# Minibinder variants against a STAS/SEC14 domain-containing protein

The target was a STAS/SEC14 domain-containing protein from a Flavobacteriaceae bacterium.

Target sequence: MKLLEAQVATYELEYGLVKVSAKTMHVFFNADAIMDLETVYQLIGISEVHFRDQTFGVLLDYQNQFTIDPHALNFLAQVEHFKGLALLTHQQKAILNFGIVKLFFEKPIEVFYSLENAELWLSNKIAA

Starting minibinder: MSFSAKIRIDKENKEIIAEIKNEEGKVVARFRARAVSDDEYIVEVKDDNSEVRFRVDRKDYRDVFREILELIREYARKLNEEAQ

The two are predicted to dock like this:
Amino acid sequence: MKLLEAQVATYELEYGLVKVSAKTMHVFFNADAIMDLETVYQLIGISEVHFRDQTFGVLLDYQNQFTIDPHALNFLAQVEHFKGLALLTHQQKAILNFGIVKLFFEKPIEVFYSLENAELWLSNKIAA
Amino acid sequence: MSFSAKIRIDKENKEIIAEIKNEEGKVVARFRARAVSDDEYIVEVKDDNSEVRFRVDRKDYRDVFREILELIREYARKLNEEAQ
Repeated sequence: MKLLEAQVATYELEYGLVKVSAKTMHVFFNADAIMDLETVYQLIGISEVHFRDQTFGVLLDYQNQFTIDPHALNFLAQVEHFKGLALLTHQQKAILNFGIVKLFFEKPIEVFYSLENAELWLSNKIAA
Repeated sequence: MSFSAKIRIDKENKEIIAEIKNEEGKVVARFRARAVSDDEYIVEVKDDNSEVRFRVDRKDYRDVFREILELIREYARKLNEEAQ
């Protein structure tokens, strides 16, 4: 089987950028953006179009500072085909905040310092 | 071939606008969905050669957003096929 062309669609939205690959959405936020319920609704829409009923993962890239609304995070956790949240960061302060988030998040969530490790981890959660 | 799309959602004016870009960054098409009633949107698709309008019977902008994404994906697929 020829490798599925991991067709990259890129959506530029008001809050940032969403790069879609085979089973992962890689999200970049504009500086000081807020990941709120509307953001998650838009991500769900993108996932339904690109992944249909297949499992998928989300990778949040902390190239810029942004804020996560806890309600948005809780809603994402309830999405049936969503299997894991990878947080790519280089900041020690962000690690502490993610530890607190991990206590409340009902699906796999983990912090990474390399894209390669984040993608590998997500692929395992998507396959489970 | 990947495509990019810039999408703006204006919930107040019940309007969604999307600009589709090719690999070179050129806008090749524009999609516009605007509400004309409580449960109906008109979707306009315009490129260099054509302009098509049709109706989408949806109340919730999130459903219209999904319809726009489906249309964008289909449009991008057709462009890839023509380029081969």

Binding was never measured; all structures and outcomes below came from computational prediction.

## Trial 1: S2->V + F3->Q + A5->Q + K6->R

The predicted binding outlook for these swaps was strongly negative, leaving the starting design as the incumbent. At the binder's N-terminus, V2 lost the packing S2 had made on target V8, and Q3 only grazed target T10, with which F3 had shared backbone hydrogen bonds. Q5 stayed paired with target T10 and E12, and R6 added a salt bridge to E12. Fraying of the first strand may have outweighed that addition.

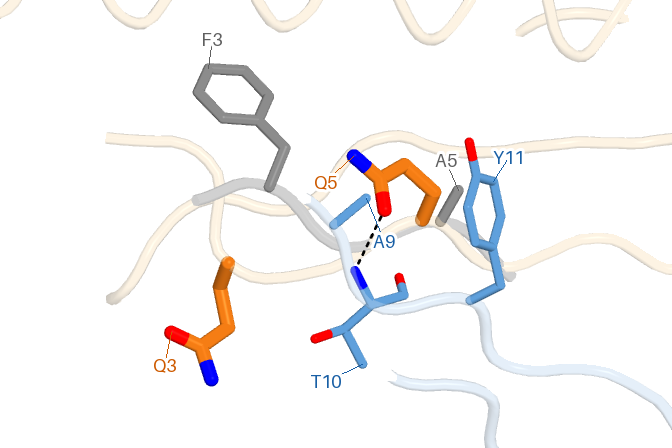
A5->Q and F3->Q beside target A9, T10 and Y11, with old side chains gray, new ones orange and target residues blue. The close-ups each come from a single predicted structure, whose polar contacts are dashed; the discussion ignores those that don't recur across predictions.

## Trial 2: K6->M + K11->F + R62->K + L69->F

On this prediction, the swaps would make binding much weaker. No reliable pose emerged. In the incumbent, strand residue K6 lay against target E12, helix residue R62 against target Y41, and helix residue L69 against target Y11, G45, I46 and V49. Phenylalanine might have crowded that hydrophobic patch.

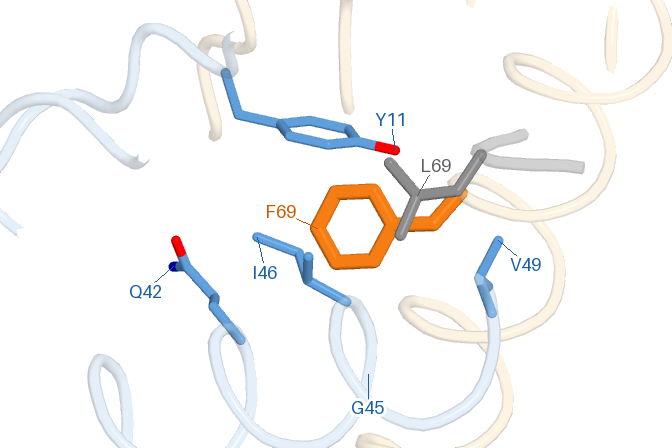
L69->F with target Y11, Q42, G45, I46 and V49.

## Trial 3: S4->K + I9->E + F65->Y + R66->K

This variant behaved as a severely compromised binder in the model, which could not place it confidently. The incumbent's I9 and F65 both touched target Q42, F65 also covered target I46, and R66 formed a salt bridge with target E48. An added carboxylate and hydroxyl could have been costly to bury there.

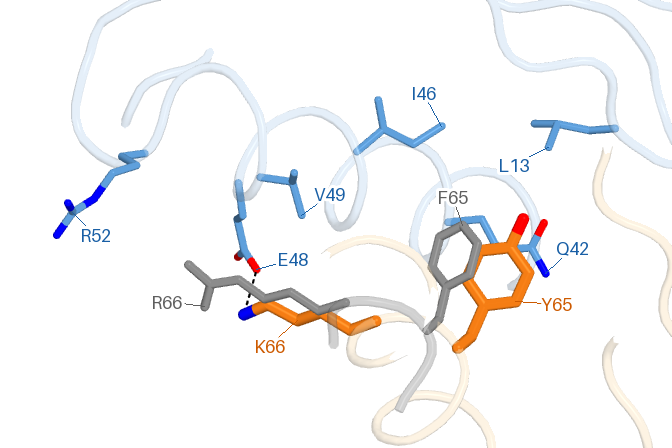
R66->K and F65->Y with target L13, Q42, I46, E48, V49 and R52.

## Trial 4: M1->Q + S4->A + R66->K + L69->K

The computed verdict on these swaps was a large loss. The binder shifted pose, and the former contacts of these positions with target Q7, T10, E48 and the hydrophobic patch disappeared. Lysine at binder position 69 plausibly disfavored the original pose by placing a charge against nonpolar side chains.

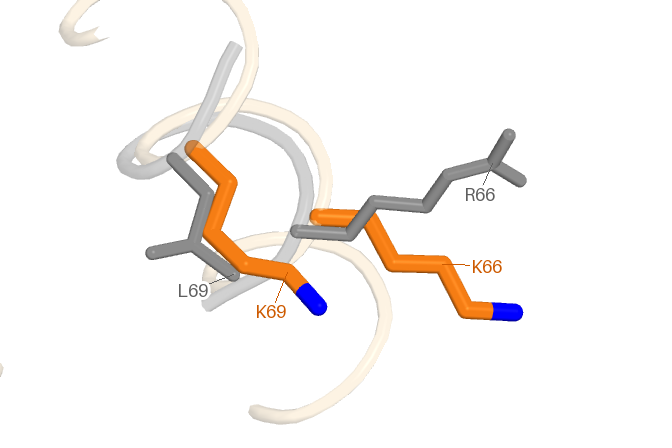
L69->K and R66->K, with the old binder laid onto the new pose and no target residue close enough to draw.

## Trial 5: F3->M + A5->P + K6->M + R8->Q

The modelled outlook for this set was very unfavorable, and its placement was uncertain. All the swaps fell in the binder's first strand, where A5 had paired with the backbone of target T10 and E12. Proline lacks an amide hydrogen and probably interrupted that pairing.

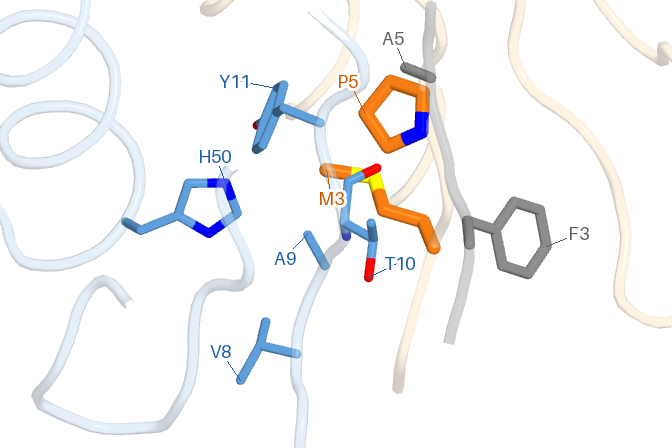
F3->M and A5->P with target V8, A9, T10, Y11 and H50.

## Trial 6: K6->G + R8->K + I9->R + L69->A

These swaps were predicted to weaken binding greatly and gave no dependable pose. Glycine may have loosened the binder strand beside target E12, while alanine would have covered less of the hydrophobic patch than L69 had.

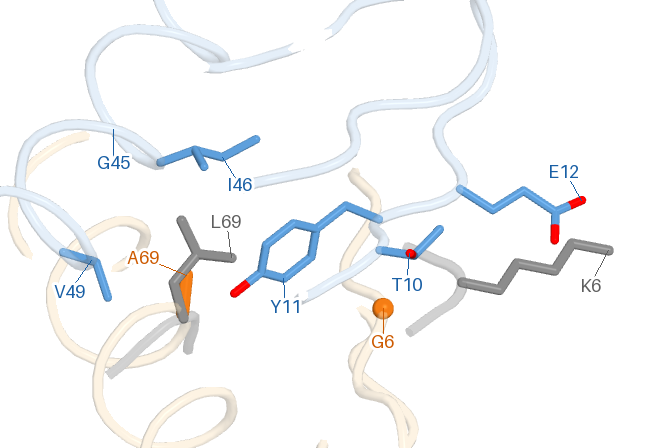
L69->A and K6->G, laid onto the earlier pose, with target T10, Y11, E12, G45, I46 and V49.

## Trial 7: I7->V + I9->Q + K11->L + E70->H

The variant was modelled as a far poorer binder. Its shorter V7 kept backbone pairing with target E12 and packing on L13, but no longer reached Y11. Binder position 9 traded packing on target Q42 for a backbone hydrogen bond to E14. H70 lacked E70's salt bridge to target R52, and binder F65 left target I46. Thinner hydrophobic packing and the missing charge pair likely contributed.

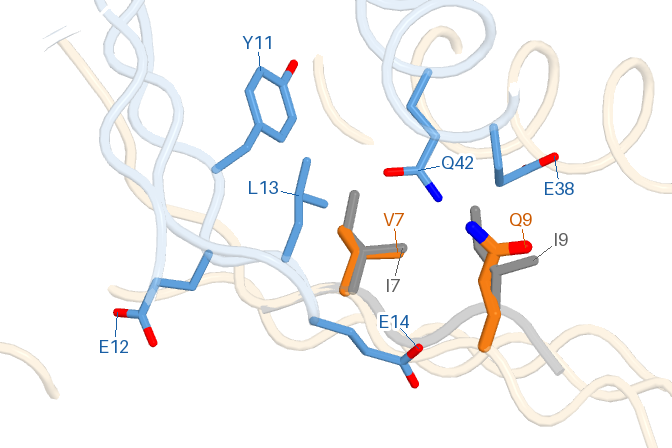
I7->V and I9->Q with target Y11, E12, L13, E14, E38 and Q42.

## Trial 8: I9->Q + K11->R + F65->N + R73->F

The predicted verdict here was a loss. Binder Q9 hydrogen-bonded to target Q42, R11 formed a salt bridge with target E38, and F73 rested on target V49 and H50, removing a positive charge near R52. However, N65 gave up F65's packing on target Q42 and I46, binder L69 lost target V49, and binder Y61 lost its hydrogen bond to target E38. The new contacts apparently could not compensate.

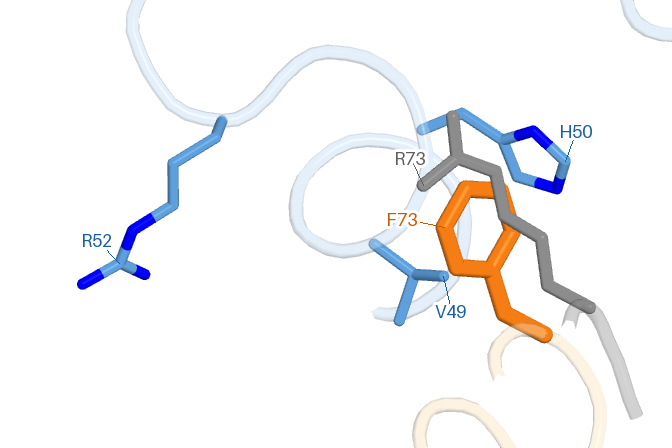
R73->F with target V49, H50 and R52.

## Trial 9: F3->W + A5->L + Y61->F + N80->L

The computed outlook for these swaps was markedly negative, with no trustworthy pose. Binder positions 3 and 5 grew bulkier along the strand pairing, and F61 lacked the hydroxyl with which Y61 presumably bonded to target E38. Either might have mattered.

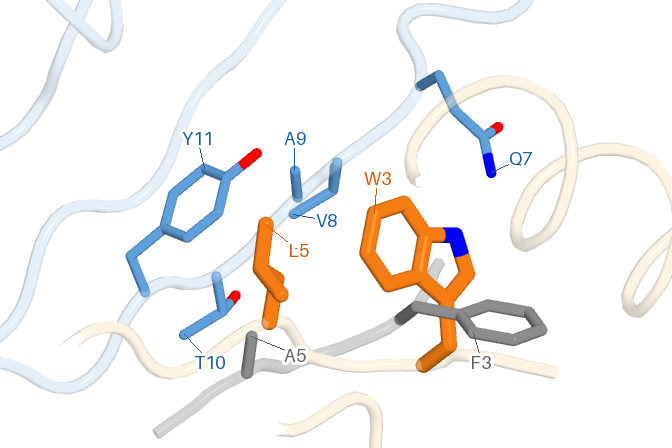
F3->W and A5->L, laid onto the earlier pose, with target Q7, V8, A9, T10 and Y11.

## Trial 10: F3->H + I7->Y + E70->W + R73->S

According to the prediction, this set would make binding far weaker. Binder H3 extended backbone pairing to target V8 and hydrogen-bonded to Y11, while Y7 preserved I7's contacts. On the helix, W70 replaced the salt bridge to target R52 with packing, and S73 scarcely reached target V49, which R73 had held. Binder I9 and F65 also lost target Q42 and I46, respectively, suggesting a poorer fit against the target helix.

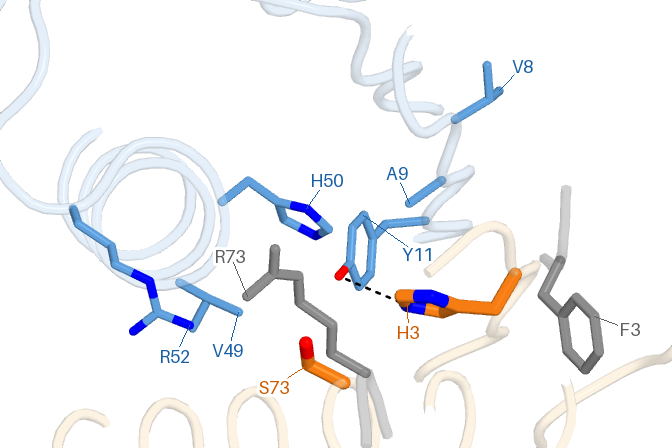
F3->H and R73->S with target V8, A9, Y11, V49, H50 and R52.

## Trial 11: S2->L + K21->Q + R62->Y + L69->Q

In the model, this variant was a heavily compromised binder without a settled pose. Binder S2 and R62 had packed on target V8 and Y41, while K21 had only brushed target E12. The polar amide of Q69 was probably a poor match for the hydrophobic patch.

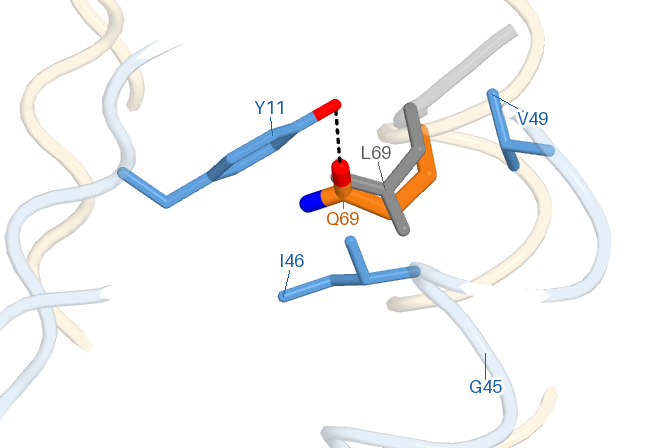
L69->Q with target Y11, G45, I46 and V49.

## Trial 12: Y61->I + R62->G + L69->K + E70->R

These helix swaps returned a large predicted loss. The binder adopted another pose in which none of them held a stable target contact. The original arrangement would have buried K69 in the hydrophobic patch and set R70 against the like-charged target R52, which may explain the move.

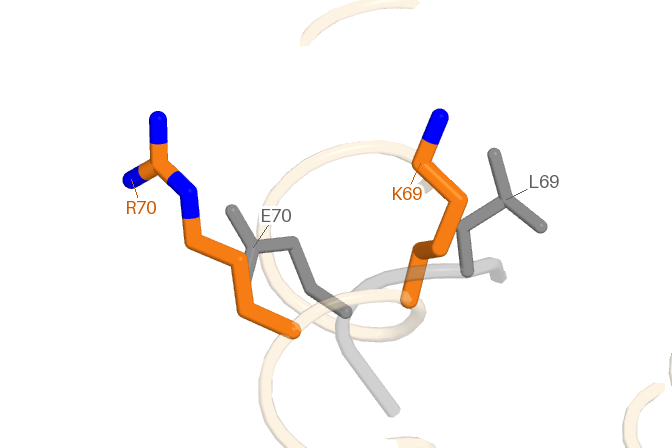
L69->K and E70->R, with the old binder laid onto the new pose and no target residue within drawing range.

## Trial 13: F3->W + I9->T + V36->N + R62->P

The predicted outlook for this set was negative. Binder W3 stayed paired with target T10 and packed on A9, Y11 and H50, while T9 exchanged target Q42 for a backbone hydrogen bond to E14. P62 lost R62's contact with target Y41. Nearby, binder Y61 and F65 released target E38 and I46, consistent with proline disturbing the helix.

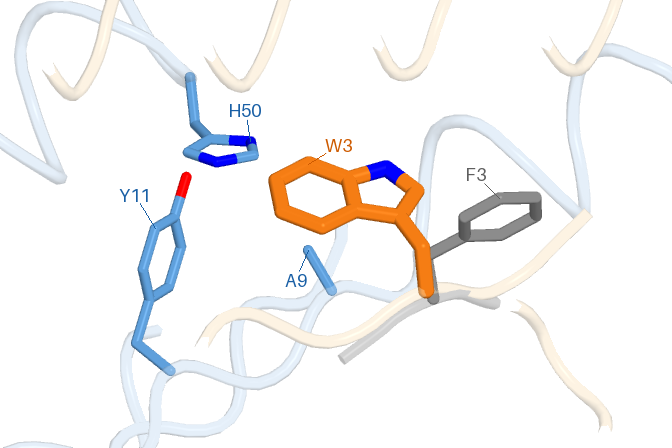
F3->W with target A9, Y11 and H50.

## Trial 14: K6->R + I9->V + L69->V + E81->A

On this prediction, the swaps would make binding stronger, and all were carried into a new incumbent. Binder V69 lost target G45 but still packed on Y11, I46 and V49. R6 remained on target E12, V9 lightly touched target E14 and Q42, and A81 lay outside the interface. The unchanged binder R8 gained a hydrogen bond to the backbone of target E12 and packing on E14. The smaller valines may have let the binder seat better, though no swap was tested alone.

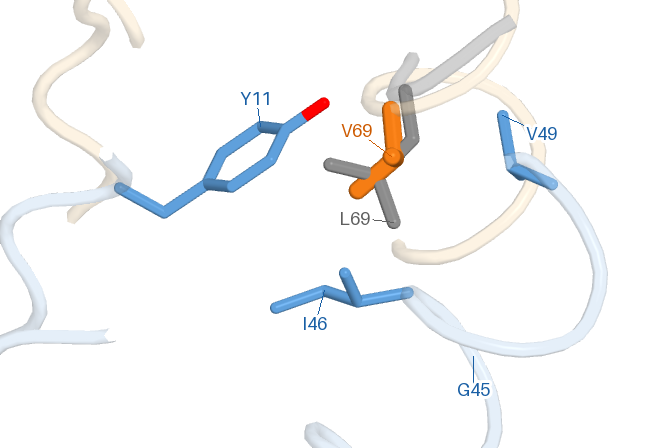
L69->V with target Y11, G45, I46 and V49.

## Trial 15: K21->R + F65->L + V69->F + I72->L

This variant was computed to be a weaker binder than the new incumbent. Binder F69 spread onto target Q42 and G45 but left Y11, which L72 now covered. L65 lost most of F65's packing, and R21 lacked K21's salt bridge to target E12. Binder R62 also lost a salt bridge to target E38, and R66 its packing on target G45 and E48. Moving the aromatic ring one turn along the helix may have dislodged those neighbors.

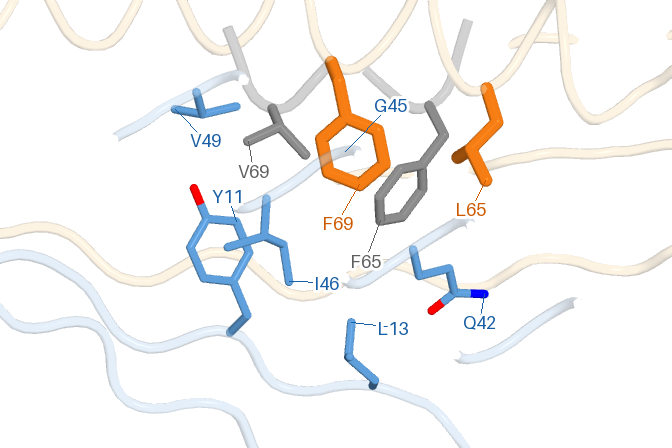
V69->F and F65->L with target Y11, L13, Q42, G45, I46 and V49.

## Trial 16: A5->T + Y61->W + V69->A + E70->R

The modelled verdict on these swaps was a loss. Binder T5 preserved A5's contacts, while W61 packed on target E38 and Q42 without Y61's hydrogen bond. A69 only skimmed target Y11 and V49, suggesting it was too small for the patch, and R70 forfeited the salt bridge to target R52.

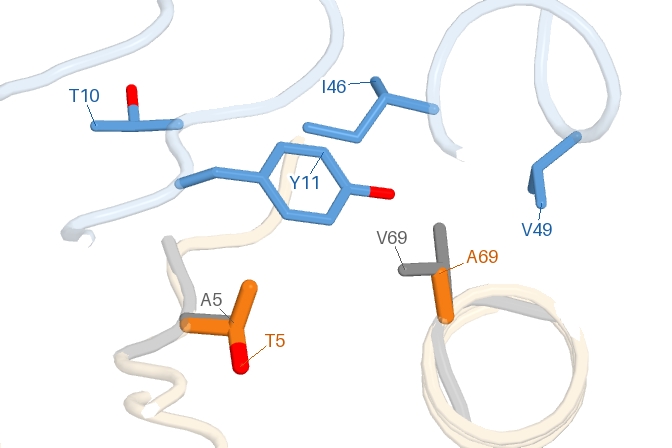
A5->T and V69->A with target T10, Y11, I46 and V49.

## Trial 17: R6->M + K11->E + K21->E + Y61->F

The computed outlook for this set was unfavorable. The pose changed, and all these positions lost their target contacts. In the incumbent, K11 and Y61 had engaged target E38, and R6 and K21 target E12. Replacing lysines with glutamates likely turned attraction to those acids into repulsion.

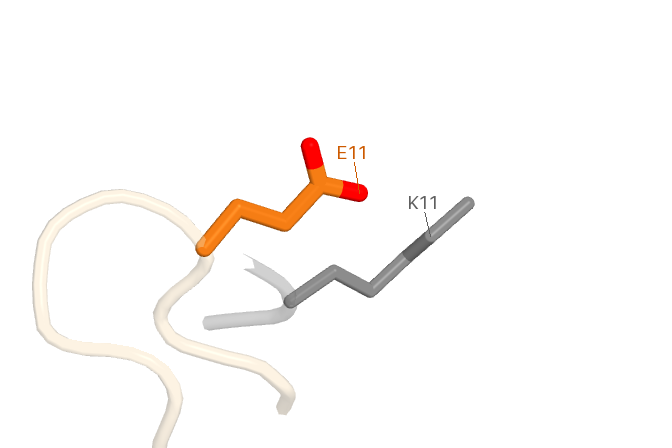
K11->E, with the old binder laid onto the new pose and no target residue near enough to show.

## Trial 18: R6->I + I7->V + V9->Y + V69->G

These swaps were predicted to make binding much weaker, and the pose was unresolved. Binder I7 and V69 had both packed on target Y11. Trimming them together probably left it poorly covered, and glycine may also have destabilized the helix.

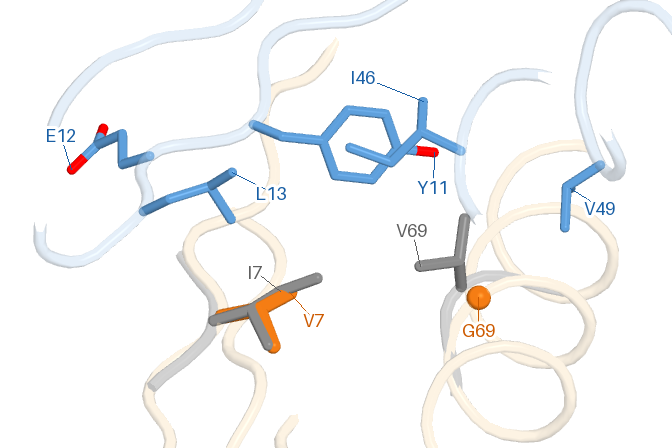
I7->V and V69->G, laid onto the earlier pose, with target Y11, E12, L13, I46 and V49.

## Trial 19: S4->R + R34->K + S37->G + R77->E

The variant behaved as an improved binder in the prediction and became the incumbent. On the first strand, R4 kept S4's packing on target T10 and reached E12 to form a salt bridge. The other swapped positions had no stable target contact before or after. The added charge pair was the likeliest explanation, although indirect effects could not be excluded.

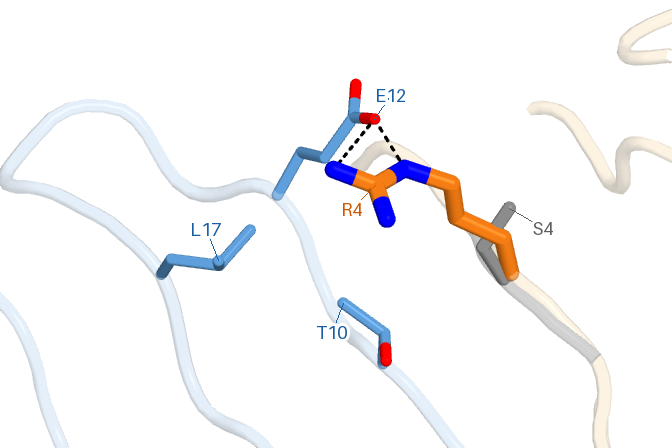
S4->R with target T10, E12 and L17.

## Final design

The best design came from trial 19 and also carried the trial 14 swaps. It had a confidently modelled interface and was predicted to bind far better than the starting design.

Final sequence: MSFRARIRVDKENKEIIAEIKNEEGKVVARFRAKAVGDDEYIVEVKDDNSEVRFRVDRKDYRDVFREIVELIREYAEKLNAEAQ

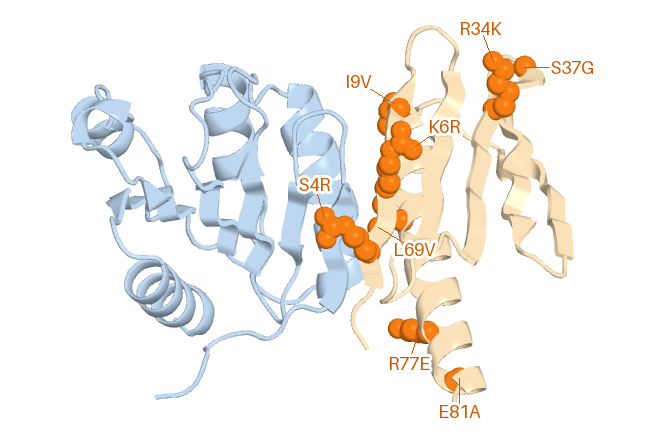
The final complex, with the target pale blue, the binder pale orange and side chains differing from the start as orange spheres.

## What the predictions favored

Because swaps always came in groups, single-position preferences remained inferences. The predictions favored an unbroken binder strand, with F3, A5 and I7 pairing along the backbone of target V8, T10 and E12 while packing on Y11. Around it, they favored basic side chains at binder positions 4, 6 and 21 facing target E12, with R8 against E14.

On the binder helix, they favored phenylalanine at 65 over target Q42 and I46, and a medium aliphatic residue, valine or leucine, at 69 against target Y11, I46 and V49. Complementary polar groups bordered this core: binder Y61 and R62 met target E38, R66 met target E48, and E70 met target R52.

The predictions disfavored sets that put proline in the contacting strand or helix, shortened binder I7, replaced F65, or made position 69 polar, tiny or aromatic. They also disfavored sets that removed E70 or placed acids opposite target E12 and E38.